Engineer: This site on an HK97 gp10 family phage protein combines an exposed strand edge, hydrophobic helix surfaces and scattered charges. How can a 64-residue minibinder satisfy them together?

The target sequence is: MAKMKFNAGDEYARKLDKFGKDAPEIAKKVVRAGANPVADEIRKNLVANLNDPAYAGKGDGGLFGGKRNRPTGELLDSFGVTRPMVDKNGNTNVKIGFGGYDSKGVPQALKARAMESGTSTLKKRPFVRPAVKKTKGIAVDAMGKELDEQLKIYSL

The starting binder is: MKILRKILYKDADISIEIYETSDGKSFVEIVLINFFYKKLIEKLKKALGISDEEAKKIIEELKK

A model of the two together, with the target as the first chain:
């Protein structure tokens, strides 16, 4: 049997075999690396909206109370990135979003949607769509770089 | 039971979607559509000086 018996070929094949056994976990690291710049930009835009006196500080009431609308930690603290998962098509994915409820029982994701899309009484302040548009190229680049680093770790 | 509201960015390698569920959750989802193995094929071609088809065969063996 001559295949993979050359000194250089056997060593490279061994490295490839090790990499392949780890490939599902490597793919998860790769997609997470792409999620990071997207999540960072969403968080940055959210903080900016929450601190904007024209949006948050009018004190006119609503879901955020009868006091002046100030940034609360509740919405920002609910923001997160999930563990990567494999979907029904075999593609590795990660979700970025909002979970849980605020202290008044309002779903945090509903508050995020209201900010993004507006309501009949609240002017929209998009923060997710602009972040995705701004960072999509950065996300693809970050995933490519992470894969390059993983290949280096395996001496490929 | 599900309300889906999508803001789609998609190319051959990656999908980024925004959607909402009926229970009040909102997501951005990043999916690696062939991105991982496409990049791996490119690296193998360079490292070994082989064709696309040869690199694909190696990757199929790795998946076994």
């Amino acid at each position: 049997m001559a295949k993979m018996k050359f000194n250089a070929g056997d060593e490279y094949a061994r490295k490839l075999d090790k990499f392949g056994k780890d490939a599902p976990e490597i793919a998860k690291k790769v997609v997470r690396a792409g999620a990071n710049p997207v999540a960072d930009e969403i968080r940055k835009n959210l903080v900016a909206n929450l601190n904007d006196p024209a949006y948050a500080g009018k004190g006119d009431g609503g879901l955020f109370g009868g006091k002046r609308n100030r940034p609360t930690g509740e919405l920002l603290d609910s923001f997160g990135v999930t563990r990567p998962m494999v979907d029904k098509n075999g593609n590795t994915n990660v979700k970025i979003g909002f979970g849980g409820y605020d202290s008044k029982g309002v779903p945090q994701a509903l508050k995020a949607r209201a900010m993004e899309s507006g309501t009949s009484t609240l002017k929209k302040r998009p923060f997710v769509r602009p972040a995705v548009k701004k960072t999509k190229g950065i996300a693809v680049d970050a995933m490519g770089k992470e894969l390059d680093e993983q290949l280096k770790i395996y001496s490929l | 039971m599900k309300i889906l509201r999508k803001i789609l960015y998609k190319d051959a390698d990656i999908s980024i979607e925004i959607y909402e569920t009926s229970d009040g959750k909102s997501f951005v989802e990043i999916v690696l559509i062939n991105f991982f193995y496409k990049k791996l094929i490119e690296k193998l071609k360079k490292a070994l000086g082989i064709s696309d088809e040869e690199a694909k065969k190696i990757i199929e063996e790795l998946k076994k």

Analyst: Every structure here is a computed model, and every binding outcome a prediction drawn from it. The binder's third strand pairs with the target's strand edge, while its other strands and two helices lie against the target's helices. Each candidate is built on, and compared with, the best design so far.

Engineer: What does binder Ser26 to Asp do? This third-strand serine only grazes target Ile96, Gly97, Phe98 and Ala109.

Analyst: The predicted effect is neutral, so serine stays. Aspartate forms a salt bridge with target Lys95, perhaps offset by a lost backbone hydrogen bond between binder Gly24 and target Leu110.

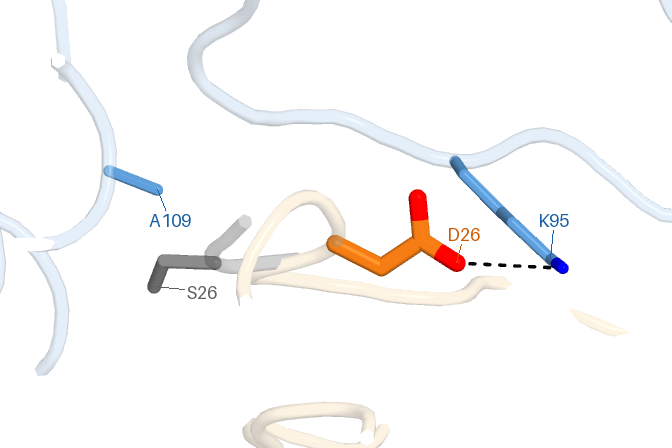
Binder Ser26 to Asp, with the old side chain gray, the new one orange, and target Lys95 and Ala109 blue. These views use one predicted model apiece and draw its polar contacts as dashes; the description keeps to bonds found in a majority of the models.

Engineer: And binder Glu20 to Gln with Leu32 to Lys? The second-strand glutamate pairs with target Arg113; the third-strand leucine rests against target Val30, Val31 and Met143.

Analyst: That candidate ranks worse. Glutamine still hydrogen-bonds to Arg113, but lysine turns to target Asp87 and Asn93, the binder shifts, and some strand pairing is lost. A charge probably suits the leucine's hydrophobic patch poorly, though neither substitution is isolated.

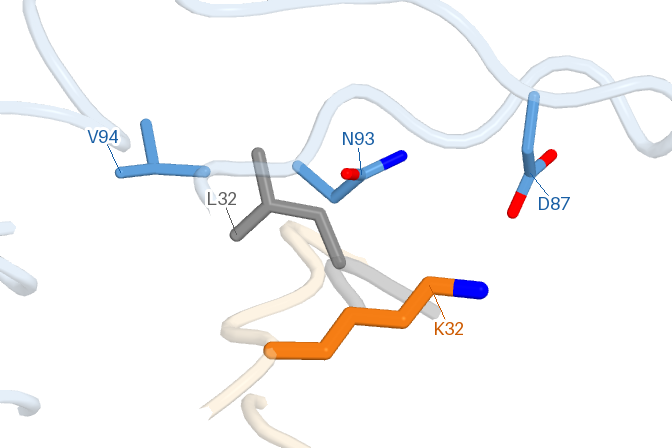
Binder Leu32 to Lys, with target Asp87, Asn93 and Val94.

Engineer: Consider binder Ile7 to Glu with Ile30 to Tyr. Ile7, in the first strand, touches target Arg129; Ile30, in the third, sits among target Val31, Ala35, Val38 and Val94.

Analyst: The pair is predicted to diminish binding. The binder has no reliable placement, so new contacts are unknown. Tyrosine may be too bulky for that hollow.

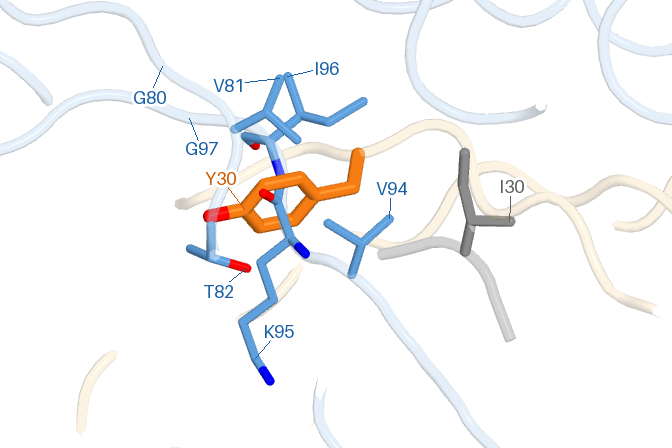
Binder Ile30 to Tyr, overlaid on the earlier pose near target Val94, Lys95 and Ile96.

Engineer: What about binder Lys39 to Arg in the first helix and Leu62 to Val in the second? The lysine meets target Leu147, the leucine target Leu16 and Gly20.

Analyst: The ranking is about the same, and neither is kept. Both new side chains retain those partners, which likely explains it.

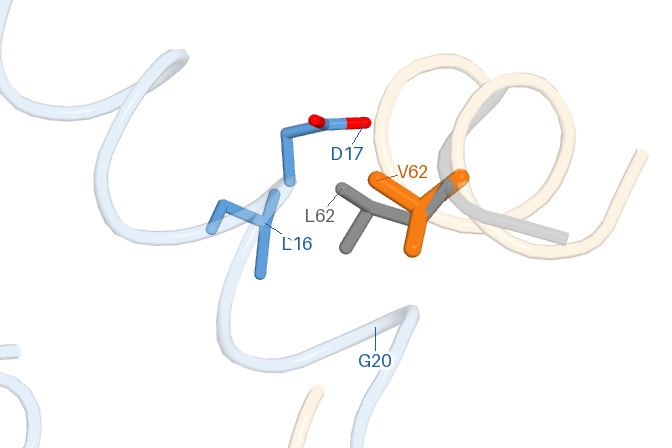
Binder Leu62 to Val, with target Leu16, Asp17 and Gly20.

Engineer: Binder Lys43, in the first helix, forms a salt bridge with target Asp148 and touches Leu151. How does Lys43 to Asn fare?

Analyst: Predicted binding is essentially unchanged, so lysine stays. Asparagine hardly reaches the target, but binder Lys39 takes over the bridge, which may compensate.

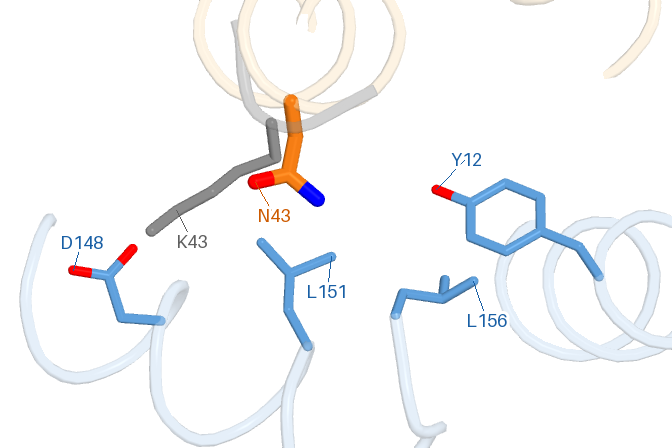
Binder Lys43 to Asn, with target Tyr12, Asp148 and Leu151.

Engineer: Take binder Arg5 to Leu, Ile16 to Tyr and Leu44 to Met. From the first strand, second strand and first helix, the originals contact target Ser117, Val132 and Leu16, respectively.

Analyst: The predicted effect is negative. No trustworthy arrangement emerges, so contacts cannot explain it. Losing arginine's hydrogen bond and crowding by tyrosine are both possible causes.

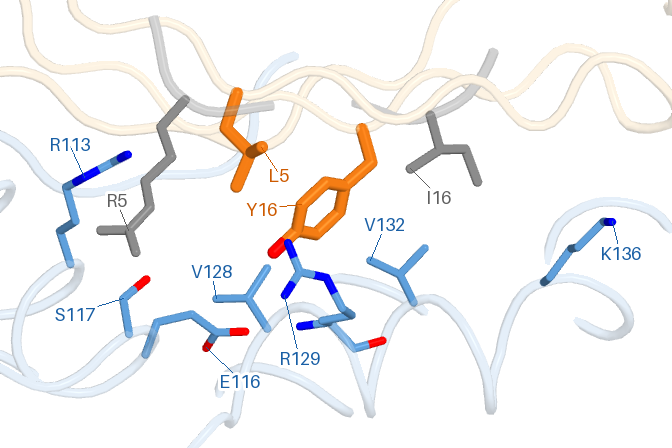
Binder Ile16 to Tyr and Arg5 to Leu, with target Ser117, Arg129 and Val132.

Engineer: And binder Phe36 to Ile? This first-helix ring lies against target Phe19, Ala23, Ile26, Ala27 and Leu147.

Analyst: It is predicted to boost binding, giving a new best design so far. Isoleucine keeps Phe19, Ala27 and Leu147, while binder Phe35 gains target Leu147 and binder Lys39 bridges to target Asp148. A smaller hydrophobic side chain may let the helix settle better.

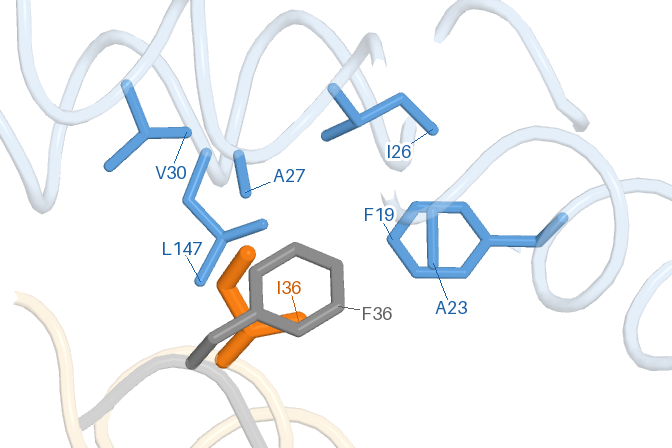
Binder Phe36 to Ile, with target Phe19, Ala27 and Leu147.

Engineer: What of binder Lys25 to Val and Leu32 to Ile in the third strand, plus Ala47 to Leu in the first helix? On the target, lysine touches Ala109, leucine Ala27, Val30 and Val31, and alanine Tyr12.

Analyst: This ranks far worse. Valine scarcely reaches Ala109, isoleucine trades Ala27 for target Met143, and the new leucine keeps Tyr12. Such modest changes do not explain so large a drop.

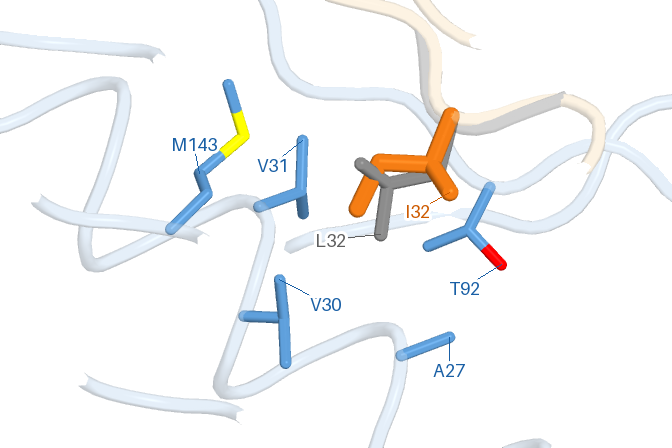
Binder Leu32 to Ile, with target Ala27, Val30, Val31 and Met143.

Engineer: How about binder Val28 to Glu, Val31 to Leu and Leu44 to Val? In the third strand, Val28 meets target Ile96 and Val132, and Val31 target Asn91 and Asn93. Leu44 touches target Tyr12 and Leu16.

Analyst: The predicted effect is strongly negative, and the binder's position becomes uncertain. Burying glutamate among hydrophobic residues is a plausible cause, though the other substitutions may contribute.

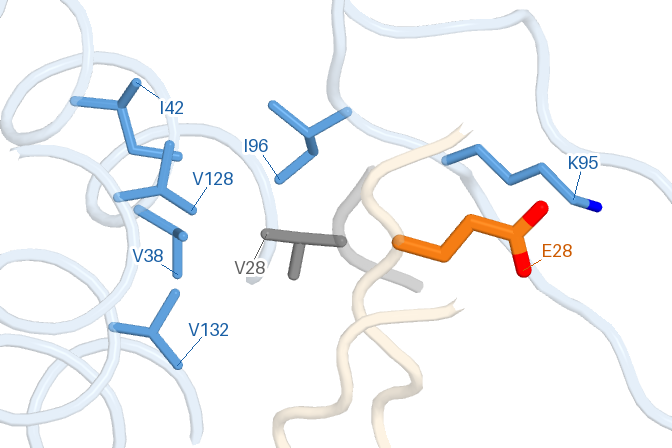
Binder Val28 to Glu, overlaid on the earlier pose near target Ile96, Val128 and Val132.

Engineer: And binder Ile14 to Met with Lys39 to Arg? The second-strand isoleucine touches target Val140; the lysine meets target Leu147, Asp148 and Leu151.

Analyst: They rank about level with the best design so far and are dropped. Methionine adds target Met143, while arginine keeps only Leu147, so gains and losses may cancel.

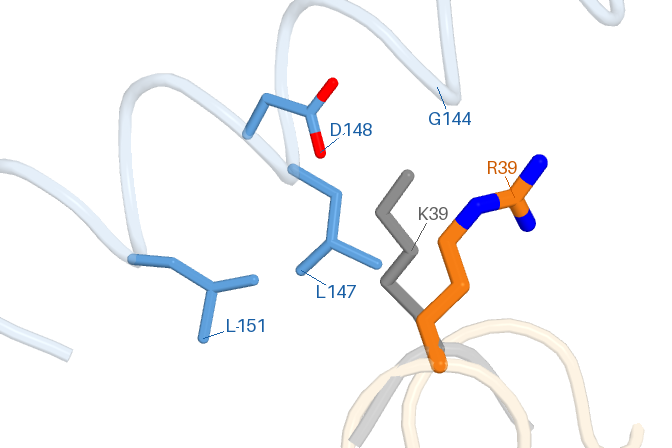
Binder Lys39 to Arg, with target Leu147, Asp148 and Leu151.

Engineer: Binder Phe27, in the third strand, leans on target Lys95. What does Phe27 to Ile do?

Analyst: It is predicted to diminish binding, although isoleucine keeps Lys95 and adds target Ile96 and Gly97. A flat aromatic ring may suit lysine's long, positively charged side chain better.

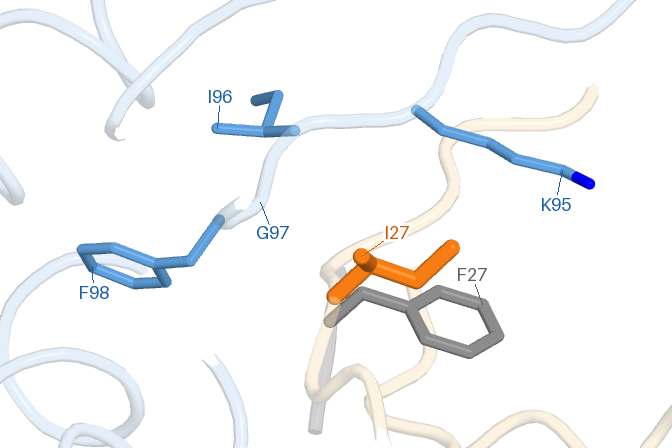
Binder Phe27 to Ile, with target Lys95, Ile96 and Gly97.

Engineer: Consider binder Ile30 to Leu with Phe35 to Asn. The isoleucine contacts target Val31, Ala35, Val94 and Met143; the first-helix ring covers target Val30, Met143, Gly144 and Leu147.

Analyst: That candidate ranks much worse. The binder shifts, leucine only brushes target Val38 and Val94, and asparagine finds no lasting partner. Lost hydrophobic packing is the likely reason, with each substitution's share unknown.

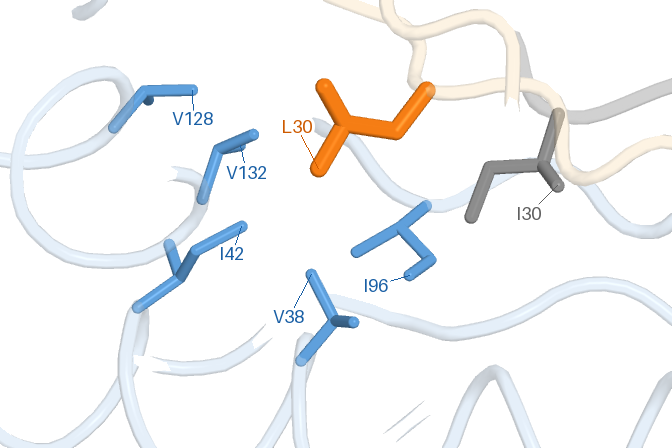
Binder Ile30 to Leu, with target Val38, Ile42 and Ile96.

Engineer: What about binder Phe27 to Tyr with Leu44 to Ile? The ring touches target Lys95, the leucine target Tyr12 and Leu16.

Analyst: The predicted effect is positive, and both carry forward. Tyrosine stays on Lys95, isoleucine keeps Leu16, and binder Leu8 gains target Lys133. This fits an aromatic preference at binder position 27, but either substitution could supply the gain.

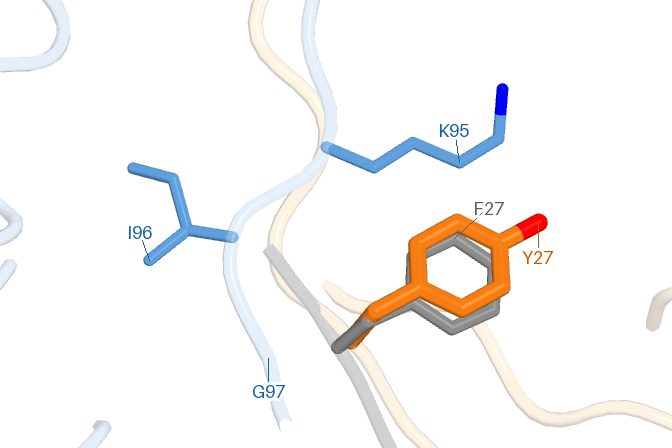
Binder Phe27 to Tyr, with target Lys95, Ile96 and Gly97.

Engineer: Take binder Ile18 to Leu, Val31 to Thr and Leu62 to Val. On the target, the second-strand isoleucine meets Arg129, valine Asn91 and Asn93, and leucine Leu16.

Analyst: Together they rank better and join the best design so far. Those partners remain, binder Val62 adds target Asp17, and binder Leu40 gains target Leu16, though some first-strand contacts disappear. Threonine's hydroxyl may suit the polar asparagines, but its contribution is not isolated.

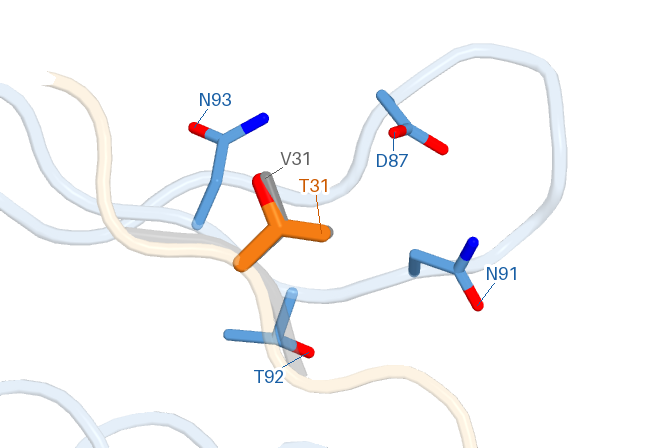
Binder Val31 to Thr, with target Asp87, Asn91 and Asn93.

Engineer: How does binder Ser26 to Asp fare in this background? Serine now skims target Gly97, Phe98, Ala109 and Arg113.

Analyst: Predicted binding hardly moves, so serine remains. Aspartate bridges to Arg113 this time; the cost of shedding water from both charges may cancel the attraction.

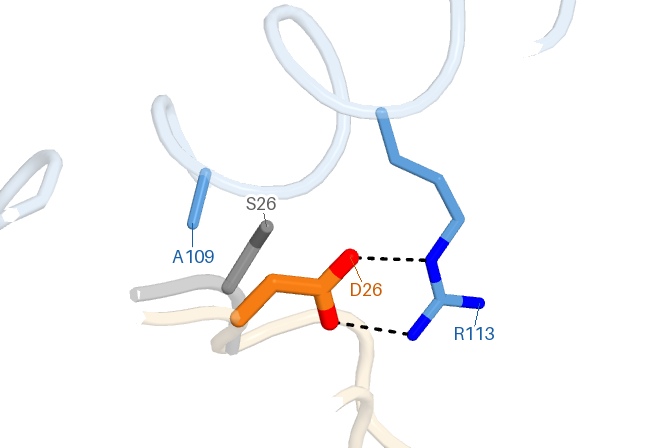
Binder Ser26 to Asp, with target Ala109 and Arg113.

Engineer: And binder Glu20 to Asn with Glu29 to Lys? Glu20 touches target Arg113 and hydrogen-bonds to Ser117. Glu29, in the third strand, meets target Asn93 and forms a salt bridge with Lys95.

Analyst: The pair is predicted to boost binding and is kept. Asparagine still touches Arg113, and lysine lies against Asn93 and Lys95, but the hydrogen bond and salt bridge are gone. These contacts do not explain the gain.

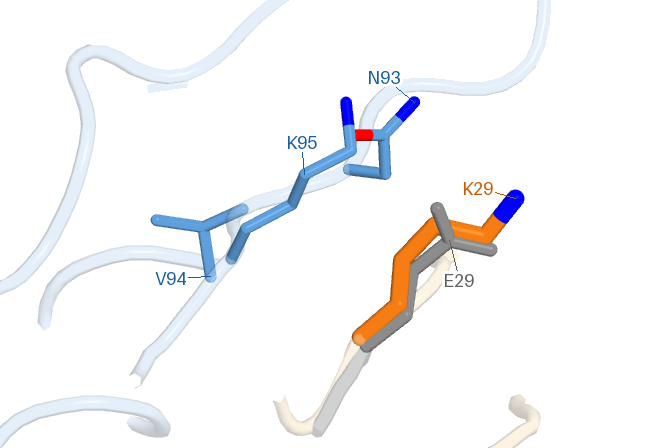
Binder Glu29 to Lys, with target Asn93, Val94 and Lys95.

Engineer: Which design is best overall?

Analyst: That last candidate, which ranks far better than the start in predicted binding. It carries Ile18 to Leu, Glu20 to Asn, Phe27 to Tyr, Glu29 to Lys, Val31 to Thr, Phe36 to Ile, Leu44 to Ile and Leu62 to Val, and its interface is modelled with confidence.

Its sequence is: MKILRKILYKDADISIELYNTSDGKSYVKITLINFIYKKLIEKIKKALGISDEEAKKIIEEVKK

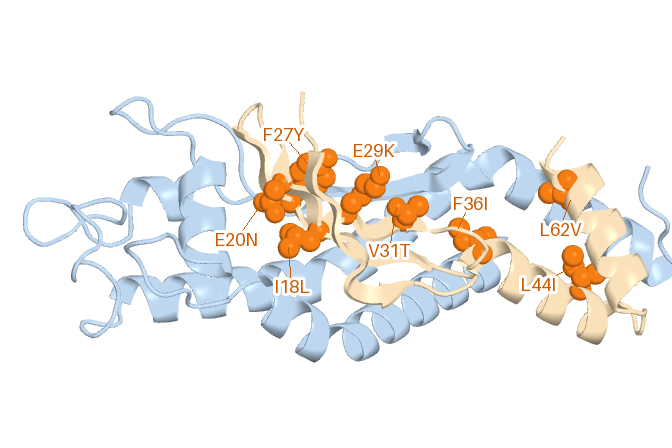
The whole final complex, with the target pale blue, the binder pale orange, and side chains that differ from the start as orange spheres.

Engineer: What does this target want from a binder?

Analyst: The predictions favor a strand whose backbone, at binder positions 26, 28, 30 and 32, pairs with target Phe98, Ile96, Val94 and Thr92. One face holds compact hydrophobic side chains, binder Val28, Ile30 and Leu32, against the target's helices. The other suits an aromatic ring at 27 beside target Lys95 and accepts polar residues at 29 and 31.

They also favor a hydrophobic helix face, with binder Phe35 and the smaller Ile36 against target Leu147, and binder Leu40 and Ile44 against target Leu16. Salt bridges appear secondary: adding one at binder position 26 brings no predicted gain, and those at 20, 29 and 43 seem dispensable.

The predictions argue against losing the ring at binder position 27. Less certainly, since these substitutions come in combinations, they argue against charge at 28 or 32, a small polar residue at 35, and reshaping 30 or 32, even by exchanging leucine and isoleucine.